# Refining an antibody Fv against an acyl carrier protein

The target is an acyl carrier protein from Bacillota, and the binder is an antibody Fv with a heavy chain (HC) and a light chain (LC). Every structure and outcome here is a model's prediction, and none comes from experiment.

Target sequence: MTKMIKSEQIVEIIEEVIGVKIDDYSMKPMSKGLDSLAILKLVTFFEDRFGIEIDDEDLTAENMSSVNAIINMVKKYDSEE

Starting design: VH: EVQLQQSGPELVQPGASVKISCKTSGYKFTHYKMHWVKQSHGKSLEWIGGIGTKRETTSYKQSFKDKATLTVDKSSSTAYMELNSLTSEDSAVYYCATGRFDYWGQGTLVTVSA VL: DILLTQSPAILSVSPGERVSFSCRASQSISNSLHWFQQRINGSPRLLIEYLYGSASGIPSRFSGSGSGTDFTLTINSVESEDIADYYCQQVHGQIRTFGSGTKLEIK

Modelled complex:
Amino acid sequence: MTKMIKSEQIVEIIEEVIGVKIDDYSMKPMSKGLDSLAILKLVTFFEDRFGIEIDDEDLTAENMSSVNAIINMVKKYDSEE
Amino acid sequence: EVQLQQSGPELVQPGASVKISCKTSGYKFTHYKMHWVKQSHGKSLEWIGGIGTKRETTSYKQSFKDKATLTVDKSSSTAYMELNSLTSEDSAVYYCATGRFDYWGQGTLVTVSA
Amino acid sequence: DILLTQSPAILSVSPGERVSFSCRASQSISNSLHWFQQRINGSPRLLIEYLYGSASGIPSRFSGSGSGTDFTLTINSVESEDIADYYCQQVHGQIRTFGSGTKLEIK
């Protein structure tokens, strides 16, 4: 059985990377410090925490456009039937 | 549902090599890393190393860097571990486990005969 | 490498008793600690991930606690099916380390 990846866990990692408390999941992290280098750090943290490999094809501006978009991208890898 | 099916037991001579398979089903193989773990009789678990199943990048515990080689075949959703230059100290049960350690294979017994 | 020290090597308790397993890390690993159960002839089974997170299907009598370097797995009321070896594992960074294990015996 696969453990579910929780939205709260994803948000905590985003907060750690950009140094900003997140109360509104529609906020735009790229306007609050999520630059190209921070995105690479964020992906490394997700992969280490959740034991996954995020495809480079998922690292798009659209998927990084809001906290919700990041959550949805990461939950793609939470494959339980 | 999720299954990690390992190859069967191996009885081998000292100095030989063995390649253990771990065939997966029930999840997307390239989404999760794969780890390998050694357990000698009556002893603790030892992490050998892990492999990214998409990028095929490996990490190894220092003591296994010259002993084990981790590979994958994406087309068959199968991970492999090859152990070289076998000695009696390599006799153990070897497990594969998914990157969250939530699914484990049944184990493969390797016995290196005297 | 980060060393994990489990103590004691053997715990012997009566059915229904509360039991605690100790795991000490050689350096702070934050909450990056897992607990596993391994019954005789079985594969390891994940019990607790990241210190507090119960794995799917794990009975509520199992819980994790601790901080930084000192970690505890607790069984509130031990049942006969809990006879097993118990291991901690650190997942801080890329290298993984297991503790030496604690054997649970039921009197």

Numbering runs sequentially along each chain. Binder residues carry an HC or LC prefix, and unprefixed residues belong to the target.

The starting design sits over the end of a target helix (E47 to F50) and the loop that follows (G51 to D55). In CDR-H1, HC H31 and HC K33 pair their backbones with E53 and G51, while HC Y32 packs against I52. Salt bridges join HC K33 to D48 and, in CDR-H2, HC K54 to D55 and HC R55 to E47 and E53. In CDR-H3, HC R100 rests on K3 and F50, and HC Y103 on M1. LC Y50 meets R49.

Each candidate is built on the incumbent, the best design so far, and compared with it.

## 1. HC G26->R + HC T30->N

In this variant, predicted recognition of the target is intact. HC R26 only grazes E81, as the glycine does, so its charge finds no salt bridge. HC N30 gives up a faint contact with E53, and HC K28 settles against S79. These peripheral shifts seem to matter little, and the starting design stays.

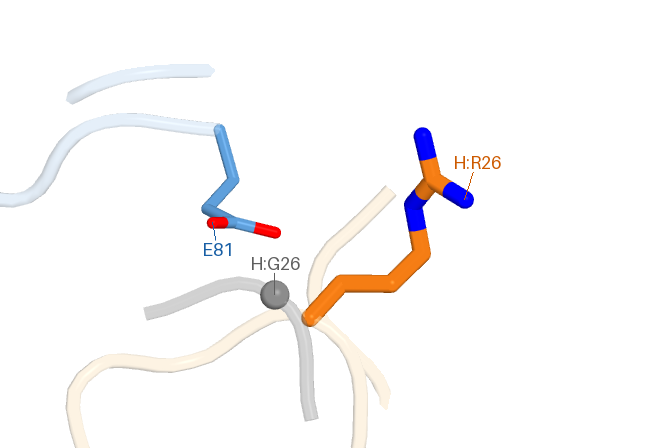
HC G26->R near target E81, with the old side chain gray, the new one orange and target residues blue. In every panel, a dashed line is a polar contact in that particular model; the text goes by what most predictions agree on, which may be fewer bonds.

## 2. HC H31->V + HC R55->N

After these changes, the binder is predicted to hold the target far more loosely than the incumbent does. No reliable pose emerges, so only the old contacts offer clues. HC H31 packs on Y77, and HC R55 bridges E47 and E53 while hydrogen bonding to the I54 backbone. A short, neutral asparagine is unlikely to replace that network, though the valine may share the blame. Both changes are dropped.

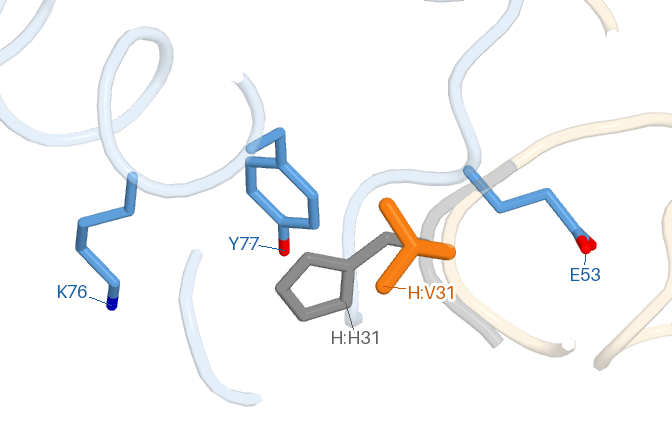
HC H31->V with target E53, K76 and Y77.

## 3. HC K33->R + HC G52->N

This variant is expected to lose affinity for the target. The model cannot place it with confidence. In the incumbent, HC K33 lies against G51 and E53 and pairs with D48, while HC G52 just brushes E53. Arginine preserves the charge but has a broader tip, and asparagine adds a side chain where there is none. Crowding at either site is plausible, and neither change is kept.

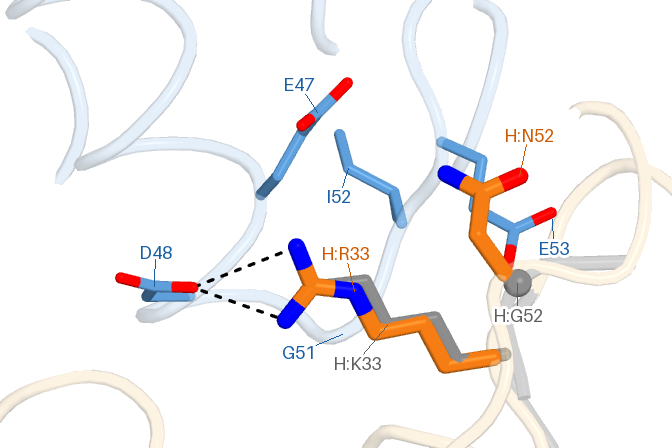
HC K33->R + HC G52->N with target E47, D48, G51, I52 and E53.

## 4. LC S54->R + LC S56->G

With these changes, the modelled interaction is undisturbed. LC position 54 makes no lasting contact as serine or arginine, and LC G56 loses only a glancing touch on M1. This end of CDR-L2 appears too remote to contribute much. The incumbent stands.

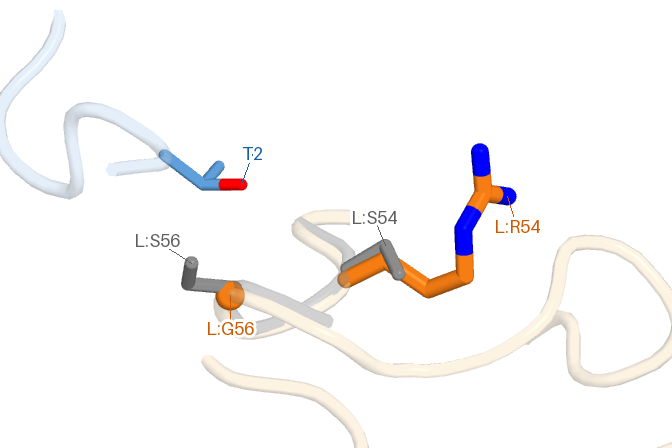
LC S54->R + LC S56->G with target T2, the old binder laid onto the new pose.

## 5. LC V91->N

In the LC V91->N variant, predicted recognition of the target is better. The valine in CDR-L3 makes no steady contact, whereas the asparagine lightly touches D48 and R49. LC Y50, meanwhile, stops packing on R49. An amide may suit this polar helix end better than a hydrocarbon, but such faint contacts do not fully explain the gain. This candidate becomes the incumbent.

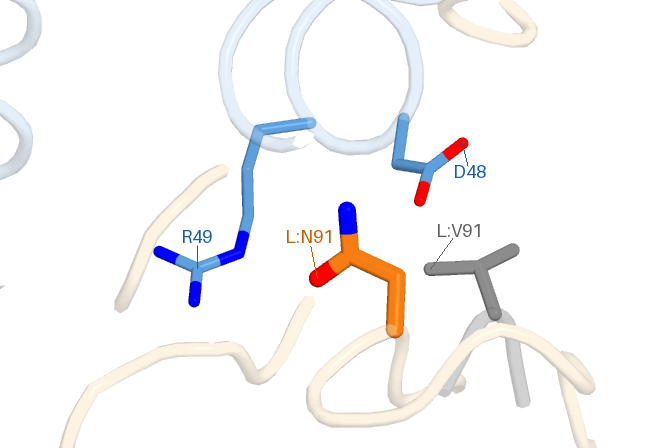
LC V91->N with target D48 and R49.

## 6. HC G52->N + HC K54->Y

After this pair, the binder is expected to grip the target much more loosely than the incumbent does. There is no trustworthy pose to inspect. Tyrosine cannot reproduce the salt bridge from HC K54 to D55, and asparagine again replaces the glycine beside E53. HC G52->N also appears in candidate 3, which makes it a suspect, although it is never tested alone. The pair is discarded.

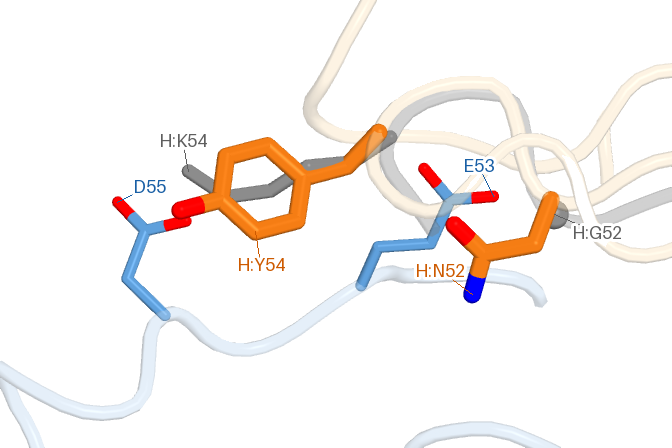
HC G52->N + HC K54->Y with target E53 and D55.

## 7. LC Y50->W + LC S56->Y

This variant is predicted to keep the affinity of the incumbent. LC Y50 hydrogen bonds to the R49 backbone, while tryptophan packs against R49 instead, perhaps an even trade. LC Y56 loses the serine's slight contact with M1 and T2. Neither change is carried forward.

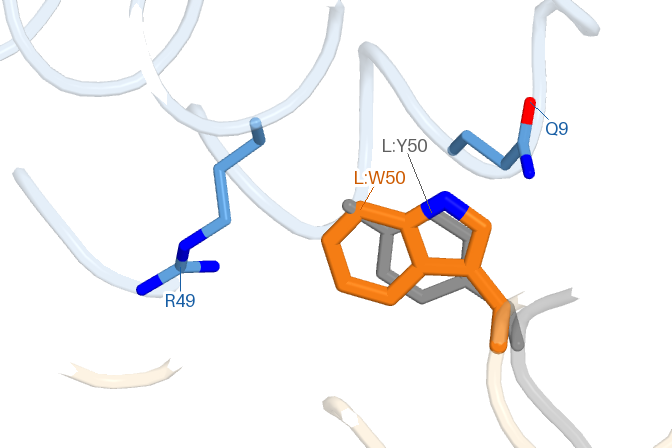
LC Y50->W with target Q9 and R49.

## 8. HC R100->I + LC S30->R

Due to these changes, the computed interaction is reinforced. HC R100 packs on I5 and F50, and isoleucine keeps the F50 contact with a side chain better matched to an aromatic ring. In CDR-L1, LC S30 has no steady partner, but arginine reaches E16 for packing and a salt bridge, despite lying near the like-charged R49.

Elsewhere, LC N91 and LC Q94 gain hydrogen bonds to D48, and HC K33 trades packing on E47 and G51 for a salt bridge to E47. Either change could drive the gain, and both enter the incumbent.

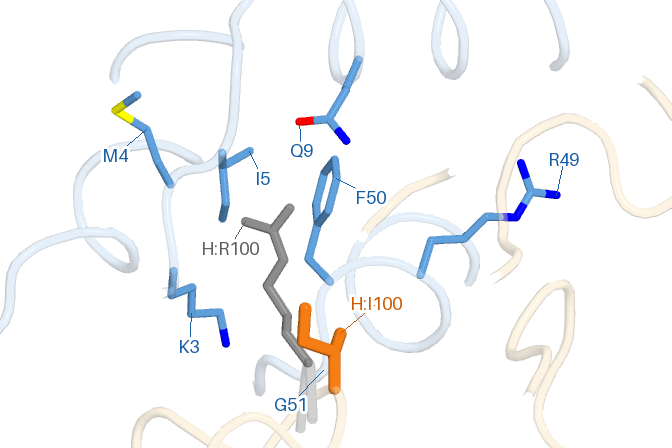
HC R100->I with target K3, M4, I5, Q9, R49, F50 and G51.

## 9. HC K33->L + LC H92->Y

In this variant, modelled recognition of the target improves. HC L33 gives up the lysine's salt bridges to E47 and D48, but retains the backbone bond to G51 and packs on both G51 and I52. LC Y92 keeps the histidine's backbone bond to R49, adds packing there and hydrogen bonds to E16. Outlying contacts from HC K28 to E81 and LC S56 to M1 disappear.

Together with candidate 3, this suggests that fit may matter more than charge at HC position 33, though the tyrosine could account for the gain. Both changes are kept.

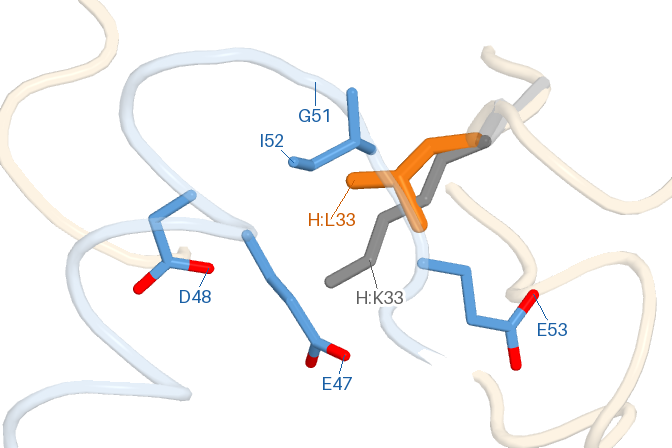
HC K33->L with target E47, D48, G51, I52 and E53.

## 10. HC K54->R

After HC K54->R, the binder is predicted to hold on about as tightly as the incumbent does. Arginine preserves the salt bridge to D55 and the backbone bond to E53. It also packs on both and hydrogen bonds to the E53 backbone, yet these additions bring no clear benefit. The lysine stays.

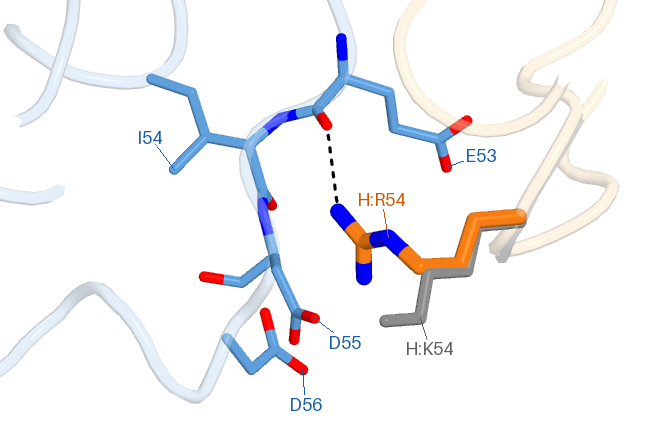
HC K54->R with target E53, I54, D55 and D56.

## 11. HC Y32->F + HC T53->P

This variant is expected to gain affinity for the target. Without the hydroxyl, HC F32 loses a hydrogen bond to the Y77 backbone, but it still packs on I52 and now meets M1. HC P53 forfeits the threonine's backbone bond to E53 and only skims that residue. HC Y27 gains packing on M1, and HC I100 on K3.

Closer packing around the target's N-terminus may outweigh the lost bonds, and proline may stiffen CDR-H2. Their shares cannot be separated, and both pass into the incumbent.

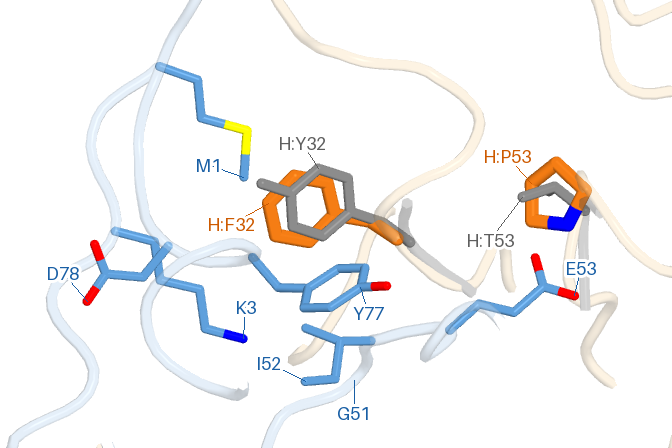
HC Y32->F + HC T53->P with target M1, K3, G51, I52, E53, Y77 and D78.

## 12. HC K54->R

With HC K54->R on the updated incumbent, the predicted interaction is essentially unchanged. This time arginine loses the D55 salt bridge, while gaining hydrogen bonds to the backbones of E53 and I54. HC F32 picks up S79, and both it and HC Y27 leave M1. The two basic residues again look interchangeable, and the lysine remains.

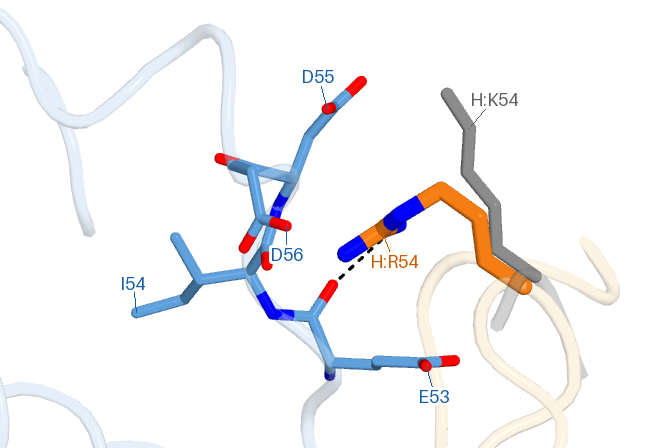
HC K54->R with target E53, I54, D55 and D56.

## 13. HC G99->P + LC R96->L

In this variant, predicted recognition of the target is far poorer. LC R96 engages D48 through a salt bridge, packing and a hydrogen bond to its backbone, and leucine loses them all. HC P99 packs on K3, whereas the glycine barely reaches G51. A new salt bridge from LC E49 to K3 comes with lost contacts from HC F32 to M1 and HC R55 to D56.

Losing the D48 anchor is a likely cause, though proline may also strain CDR-H3. The incumbent is retained.

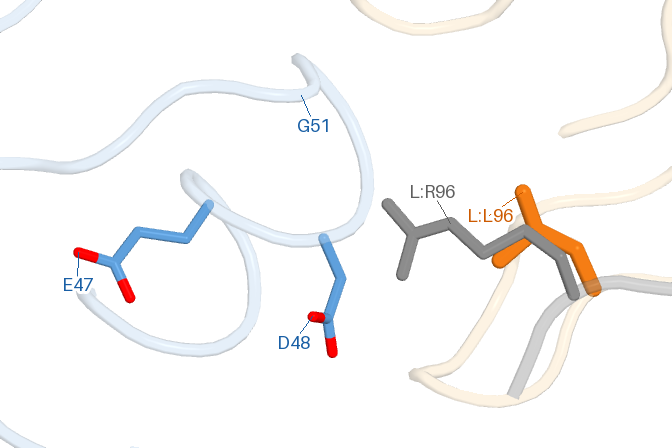
LC R96->L with target E47, D48 and G51.

## 14. HC H31->G + LC R96->Y

After these changes, the binder is modelled to hold the target more loosely than the incumbent does. HC G31 keeps the backbone pairing with E53 but no longer packs on Y77. LC Y96 packs on D48 and hydrogen bonds to it, but cannot form a salt bridge. LC Y92 gains packing on E16, while the HC R55 bridge to E53 and the LC Q94 bond to D48 are lost.

Every replacement at HC H31 or LC R96 accompanies a predicted loss, which suggests both matter, although neither is changed alone. This pair is set aside.

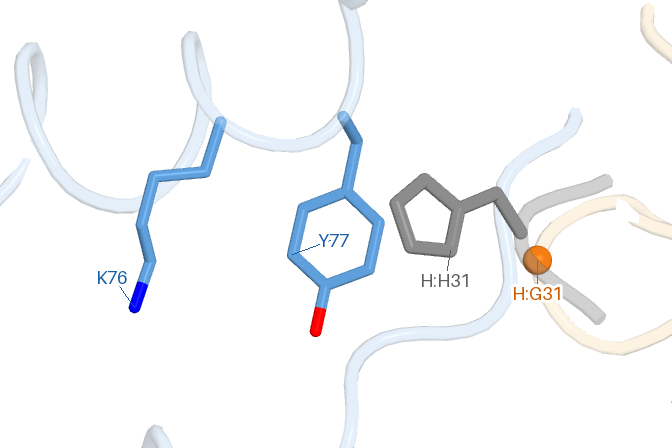
HC H31->G with target K76 and Y77.

## 15. HC Y27->H + LC R30->K

This variant is expected to match the incumbent's affinity. HC H27 loses the tyrosine's packing on M1, and HC F32 also leaves M1. LC K30 still packs on E16, but has neither the salt bridge nor the close approach to R49. LC N91 loses its bonds to the D48 and R49 backbones. Relief of charge repulsion might offset some of this, but the contacts do not readily explain the even result. Neither change is adopted.

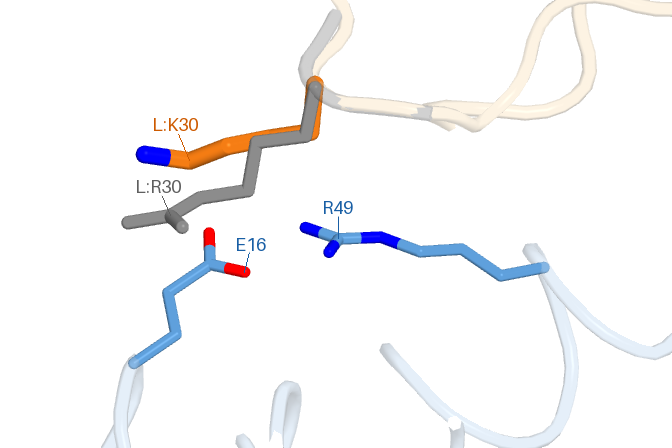
LC R30->K with target E16 and R49.

## The resulting design

The best design is candidate 11, which carries HC Y32->F + HC K33->L + HC T53->P + HC R100->I + LC S30->R + LC V91->N + LC H92->Y. Its predicted binding is far better than that of the starting design, and its interface is modelled with confidence.

Final sequence: VH: EVQLQQSGPELVQPGASVKISCKTSGYKFTHFLMHWVKQSHGKSLEWIGGIGPKRETTSYKQSFKDKATLTVDKSSSTAYMELNSLTSEDSAVYYCATGIFDYWGQGTLVTVSA VL: DILLTQSPAILSVSPGERVSFSCRASQSIRNSLHWFQQRINGSPRLLIEYLYGSASGIPSRFSGSGSGTDFTLTINSVESEDIADYYCQQNYGQIRTFGSGTKLEIK

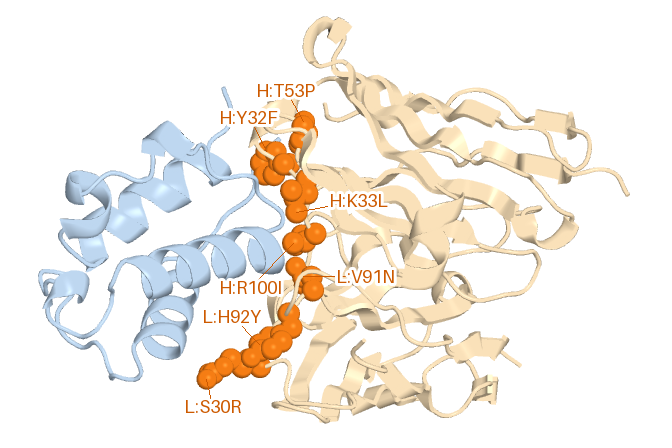
The whole final complex, with the target pale blue, the binder pale orange and side chains that differ from the start as orange spheres.

## What this target wants from a binder

The predictions favor a nonpolar center bordered by basic and polar residues. At the center, HC F32, HC L33 and HC I100 cover F50, G51 and I52, while the backbones of HC H31 and HC L33 pair with the target's loop. Proline is accommodated at HC position 53.

Around this, they favor positive charges facing the target's acids: LC R96 at D48, HC R55 at E47, E53 and D56, and lysine or arginine at HC position 54, near D55. At the helix end, the polar LC N91 is preferred to valine. The best design also has LC Y92 and a long basic side chain at LC position 30 reaching E16, and an aromatic at LC position 50 beside R49.

The predictions argue against neutralizing HC R55 or LC R96, shrinking HC H31, or replacing the glycines HC G52 and HC G99, though each warning rests on paired changes. The substitutions tried at HC positions 26, 27 and 30 and LC positions 54 and 56 bring no clear predicted benefit.